The starting design was an 86-residue minibinder set against a SAM-dependent methyltransferase from Bacillota. Every structure and binding outcome here was computed, and nothing was measured.

Target: MKLSKRLKAISDLINPNSKVIDVGSDHAFLDIYLNKYKNCQCLAIDKSKYCTETAIDNARKFEADIKAITNDGLNGITLNDEIIVISGMGTRNIIKILNFDLTNNLILSSHTNIDDLKNFLDKKGYYIYKELIIEDGKTYNIIYAKHKGGAQ

Starting design: QESYKDEIEKLLKILKAALAALKKKMKGGNDTFSSKTSKKAYKRLKMMIEYYEDAAKGDDDDFDVSDDHVEMVKYQAEEPKKISKK

The two are predicted to dock like this:
């Protein structure tokens, strides 16, 4: 299977054998790729039942072992050592989803208001570990952020 | 130059055309359609249309119309055509 340039760039930031929570997962192509080719454990979260049902169908088609749930952001989700990926939306909604205390590694993809996202991360005790700028129909900033107090 | 709503309307045009073509073939009577397979395609297209119509109510911060969505819409619009050829 073949990922878009944007999703491939996100995948390249994730080490094999990682645990991943993908919020706003759309059709779960990233999750399927990470599971099939990088041996990652993936939880695909989307607020749309259509996306969740499509993710399950795609995972079955590609013989991937992923979990997909319909959920409003991370509400009610217990976090451990997963890397949290948020893409498929802009900065305002990324901030809403992350408006609670956490220390997980973050990979965030946004095409809007990047300065606001960086300010938010700084206030949350995160530093930018890597940043990529990807042209894929639009200009995307992909930010890998780590918590200053976290064990990484 | 293309607005967020214009991007979504392009996707909706593709999906609505595919749904209309499928409905016409289903009404054509004794064609080669499997009623089970045709019902699945119909449901999928309707769910997609509802999804993108809901996305159109927001803005480009709420929802990113990425190339992954464009490719998925094109793929799903072609599936009903395979039914009519089989």
């Amino acid at each position: 299977m073949k990922l878009s340039k944007r999703l491939k760039a996100i995948s390249d930031l994730i080490n094999p054998n990682s645990k991943v929570i993908d919020v706003g997962s759309d059709h779960a192509f990233l999750d399927i790729y990470l599971n099939k080719y990088k041996n990652c454990q993936c939880l695909a979260i989307d607020k749309s039942k259509y996306c969740t049902e499509t993710a399950i169908d795609n995972a079955r088609k590609f013989e991937a072992d992923i979990k997909a749930i319909t959920n409003d952001g991370l509400n009610g989700i217990t976090l451990n050592d997963e890397i949290i990926v948020i893409s498929g939306m802009g900065t305002r909604n990324i901030i809403k989803i992350l408006n609670f205390d956490l220390t997980n590694n973050l990979i965030l993809s946004s095409h809007t208001n990047i300065d606001d996202l960086k300010n938010f991360l700084d206030k949350k005790g995160y530093y930018i570990y890597k940043e990529l700028i990807i042209e894929d129909g639009k200009t995307y900033n992909i930010i890998y952020a780590k918590h200053k107090g976290g064990a990484q | 130059q293309e607005s967020y709503k214009d991007e979504i309307e392009k996707l909706l045009k593709i999906l609505k055309a595919a749904l209309a073509a499928l409905k016409k073939k289903m009404k054509g009577g004794n064609d080669t359609f499997s009623s089970k397979t045709s019902k699945k395609a119909y449901k999928r297209l309707k769910m997609m249309i509802e999804y993108y119509e809901d996305a159109a109510k927001g803005d480009d911060d709420d929802f990113d119309v990425s190339d992954d969505h464009v490719e998925m819409v094109k793929y799903q619009a072609e599936e009903p055509k395979k039914i009519s050829k089989k």

The binder's second helix rested M47, M48 and Y51 against target Y50. An acidic loop followed, with D61 beside target G90 to N93 and D64 among target G88, H111, K138 and Y140. The third helix placed D67 near target D136, D68 by target S4 and R6, and H69 and M72 against target H27.

The predicted effect of D61N on binding was negative. The aspartate had formed a salt bridge with target R92 and hydrogen bonds to the target backbone from G90 to N93. The asparagine only grazed target H111, and binder D59 and D62 also lost their bridges to R92. A row of backbone NH groups beside an arginine probably suited a carboxylate better than a neutral amide.

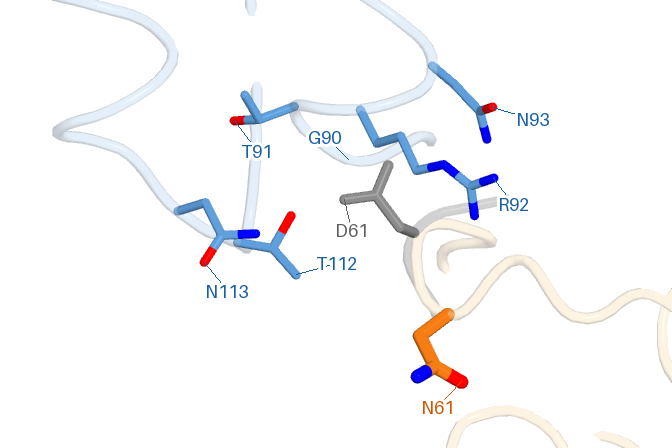
D61N beside target G90 to N93 and T112, with the old side chain gray, the new one orange and target residues blue. Only one of the repeated predictions is pictured each time, with dashes for its possible hydrogen bonds; the text goes by what most predictions agree on, which may be fewer bonds.

For M48I, the computed call was worse. Isoleucine lay against target Y50 just as methionine had, while binder D61 lost its hydrogen bonds to target N93. The local contacts did not explain the result.

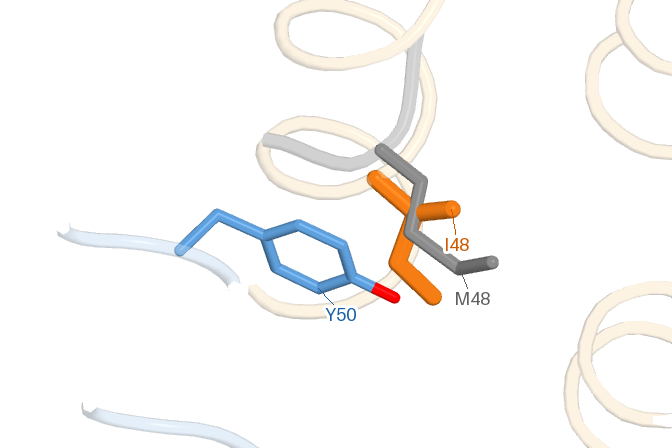
M48I beside target Y50.

With D67S and D68W, the binder was expected to hold the target less avidly. Serine replaced a like-charge approach to target D136 with a hydrogen bond. Tryptophan reached target F29 but gave up the aspartate's hydrogen bond to S4 and salt bridge with R6. Losing those polar partners was a plausible cost, though neither edit was tried alone.

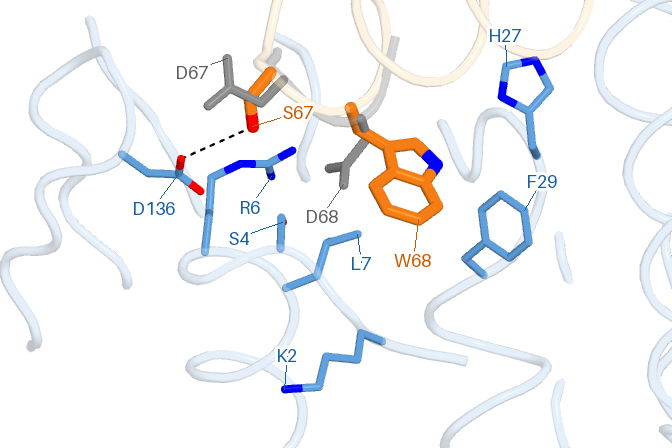
D67S and D68W with target S4, R6, F29 and D136.

D67K had a positive effect on predicted binding. Where the aspartate had faced the like charge of target D136, lysine formed a salt bridge with it and lay along D136 and G137. Binder D60 also gained a bridge to target K138. Turning repulsion into attraction was the likely benefit, and this variant became the working design.

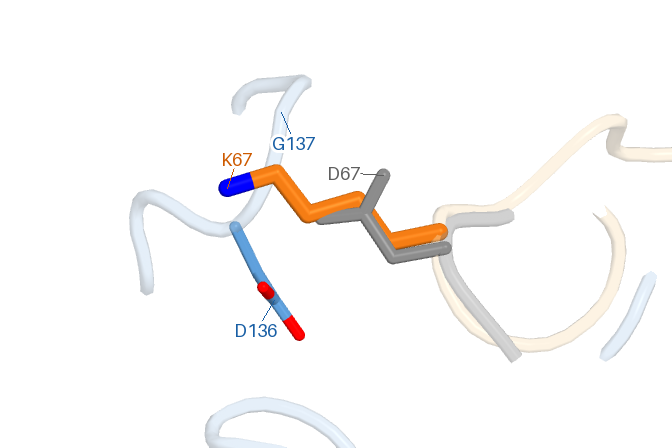
D67K beside target D136 and G137.

M48G with D68E drew a computed call of better. The longer glutamate kept the aspartate's contacts with target S4, R6 and L7 and extended to F29. Glycine all but withdrew from target Y50, while binder R44 settled against that ring and M47 reached target K49. Added reach or freed space could have helped, and the pairing left the credit open. Both edits joined D67K in the working design.

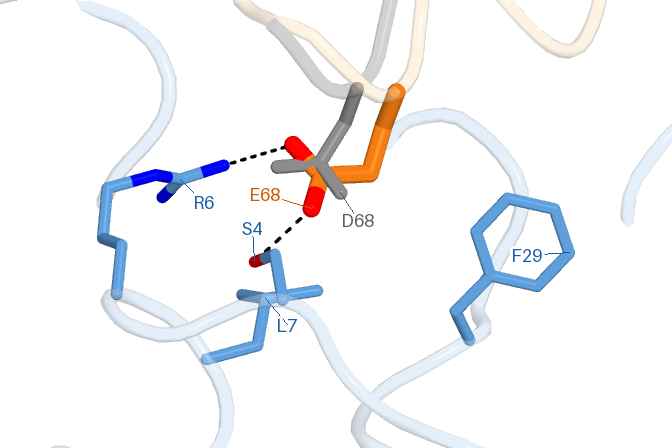
D68E among target S4, R6, L7 and F29.

With M47L and H69A, the binder was predicted to bind much as before. Leucine kept target Y50 but let go of K49 and E53. Alanine lost the histidine's hydrogen bond to target D26 and most of its contact with H27. Those contacts appeared dispensable, although a new salt bridge from binder K43 to target E53 may have compensated. Neither edit was kept.

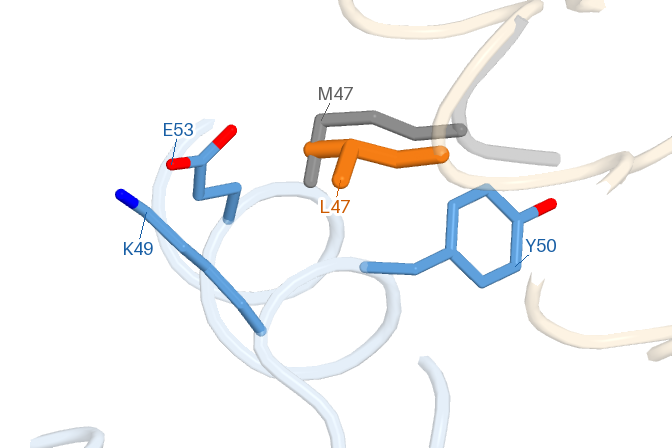
M47L beside target K49, Y50 and E53.

The modelled effect of K43R and R44L was neutral, and the working design stood. Position 43, previously without a steady partner, gained a salt bridge to target E53. Leucine at 44 gave up the arginine's bridge to target D57 and only brushed Y50. One ion pair may simply have replaced another on this acidic helix face.

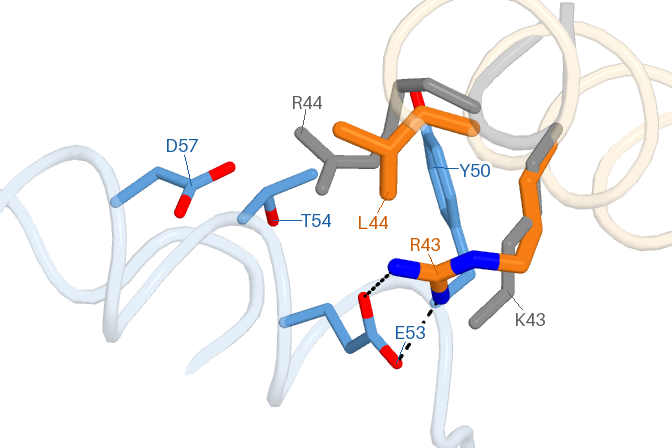
K43R and R44L with target Y50, E53 and D57.

For D60Y with S66Y, the prediction was worse. Tyrosine at 60 found no steady partner, where aspartate had engaged target H111 and K138. Tyrosine at 66 pressed against target R6, G88 and Y140, a patch the serine had scarcely reached. Binder D61 meanwhile lost hydrogen bonds to target G90, T91 and T112, suggesting that one ring or both had displaced the loop.

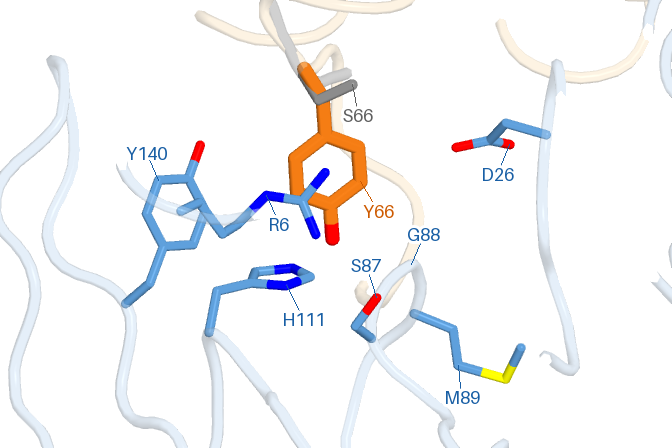
S66Y among target R6, G88 and Y140.

With D61G and Q76T, the binder was expected to bind less avidly. Glycine made backbone hydrogen bonds with target T91 and R92 but had no carboxylate for the R92 salt bridge, and neighbouring binder D60 lost target H111 and K138. Threonine kept the glutamine's contacts with target Y50 but not its hydrogen bond to T54. The result agreed with D61N, though Q76T may have contributed.

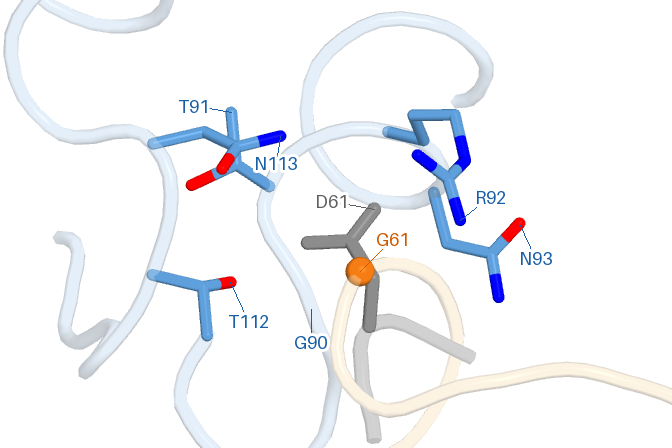
D61G beside target G90 to N93 and T112.

The computed effect of Y51W and D64Q was strongly negative. Tryptophan retained the tyrosine's contacts with target S48, Y50 and C51 and added a hydrogen bond to S48. Glutamine held only target H111, abandoning the aspartate's salt bridge to K138 and hydrogen bonds with G88 and Y140. The contacts pointed to D64Q as the likelier cause, without isolating it.

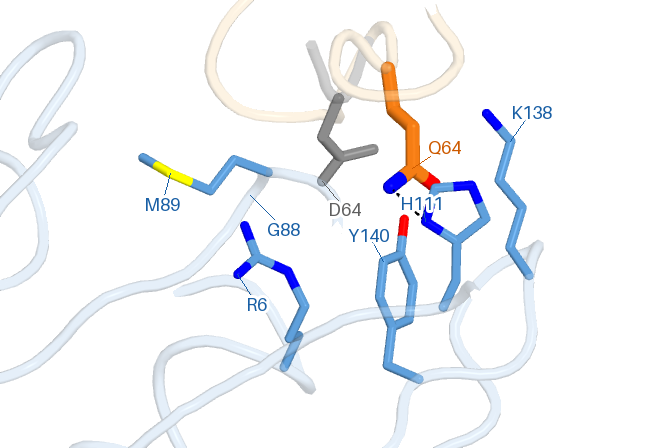
D64Q among target G88, H111, K138 and Y140.

For S66T, the computed call was no difference, and the serine stayed. The added methyl group firmed up a glancing contact with target R6. Binder D60 lost its side-chain links to target H111 and K138 with no evident penalty, suggesting that these were not essential.

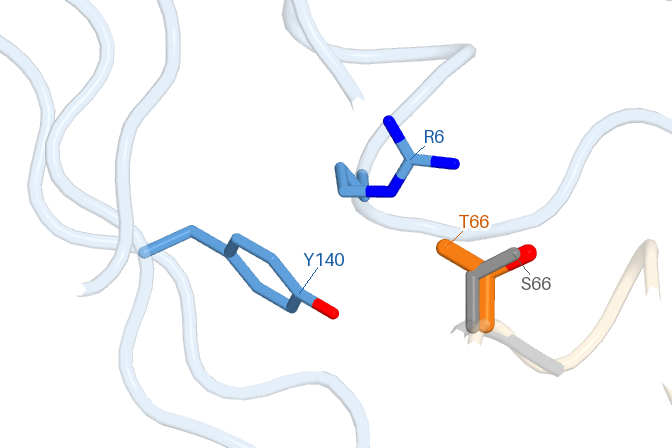
S66T beside target R6 and Y140.

With K40R, the binder was predicted to hold on about as well as before. Lysine had paired with target D57, whereas arginine found no lasting partner, and binder K43 picked up target E53. The bridge from position 40 seemed replaceable, and the edit was not carried forward.

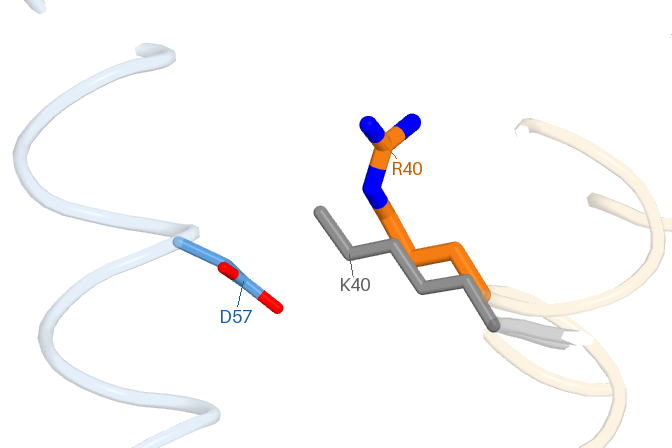
K40R near target D57.

E68I and H69Y together had a strongly negative effect on predicted binding. The variant could not be placed reliably on the target, so its new contacts were unknown. Isoleucine removed the charge that had met target R6, and tyrosine put a larger ring where histidine had fitted against target D26 and H27. Since alanine had been tolerated at 69, crowding there or the lost acid at 68 seemed likelier causes than the missing histidine.

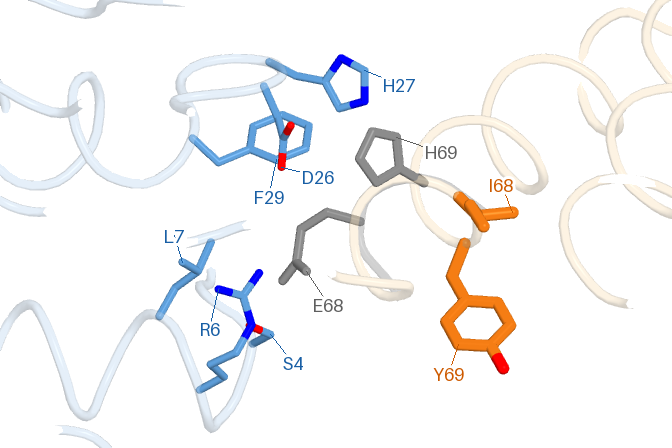
E68I and H69Y, laid onto the working design's pose, with target S4, R6, D26 and H27.

For K67Y with M72S, the modelled verdict was far worse. Tyrosine left target D136 for S4, undoing the lysine's salt bridge. Serine still touched target H27 but fell short of F29 and T54, which methionine had covered. The third helix had lost both an ion pair and a nonpolar contact surface, and their shares of the cost could not be separated.

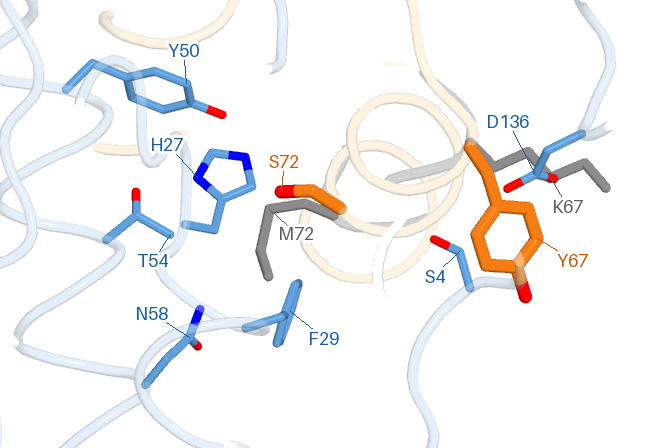
K67Y and M72S with target S4, H27, F29, T54 and D136.

With Y51H, the binder was expected to bind just as avidly. The smaller ring stayed against target Y50 and hydrogen-bonded to S48, but lost C51. The site apparently accepted either aromatic side chain, and the tyrosine was retained.

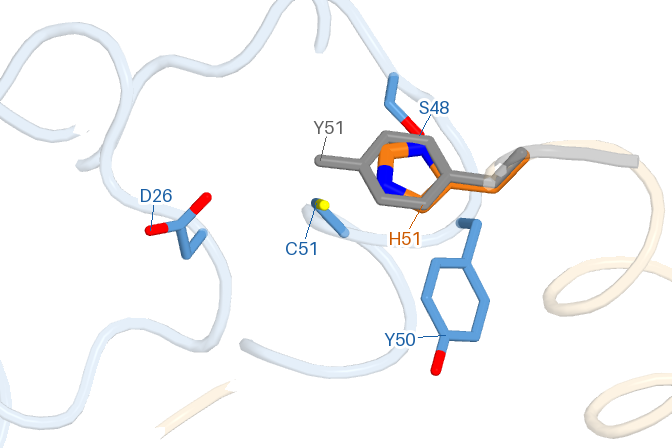
Y51H beside target S48, Y50 and C51.

The predicted effect of Y52K and D60T was strongly negative, and no dependable binding pose emerged. Lysine replaced a ring that had rested on target Y50, and threonine removed the acid facing target H111 and K138. Other variants had shed those D60 side-chain contacts harmlessly, so a change in loop shape or the loss of Y52 may have mattered more. Neither possibility was tested alone.

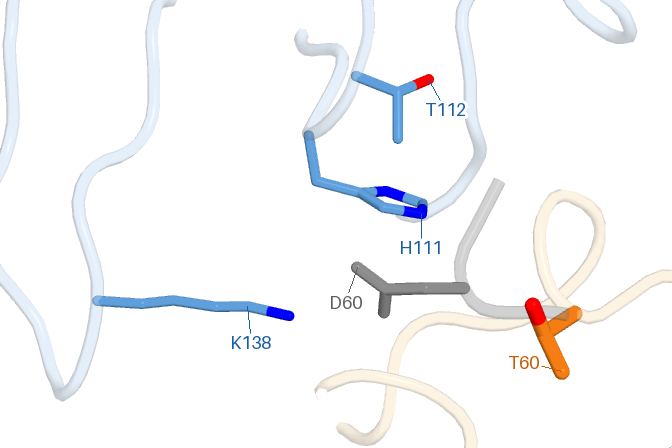
D60T near target H111, T112 and K138.

The best design overall carried M48G, D67K and D68E. It was predicted to bind far better than the starting design, with a confidently modelled interface.

Final design: QESYKDEIEKLLKILKAALAALKKKMKGGNDTFSSKTSKKAYKRLKMGIEYYEDAAKGDDDDFDVSKEHVEMVKYQAEEPKKISKK

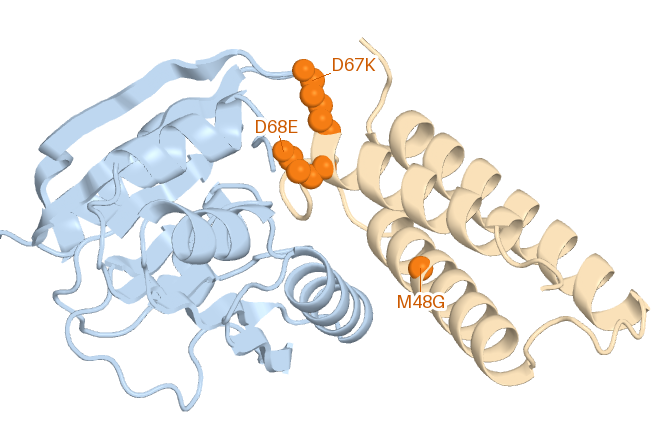
The final complex, with the target pale blue, the binder pale orange and side chains that differ from the start as orange spheres.

Against this target, the predictions favor matched charges along the binder's loop and third helix. The clearest cases, each resting on a single edit, are aspartate at 61 for target R92 and the adjoining backbone, and lysine at 67 for target D136. Paired edits also support aspartate at 64 for target K138 and Y140, an acid at 68 for target S4 and R6, and a long nonpolar side chain at 72 across target H27 and F29. Around target Y50, they favor keeping rings at binder 51 and 52, with glycine at 48 in the company of E68.

Binder positions 40, 43, 44 and 47 look more forgiving, as do small residues at 66 and 69. The predictions argue against neutralizing binder 61, 64 or 68, putting an acid opposite target D136, or using isoleucine at 48. With less certainty, they also discourage replacing binder D60 or adding bulky aromatics at 66 to 69.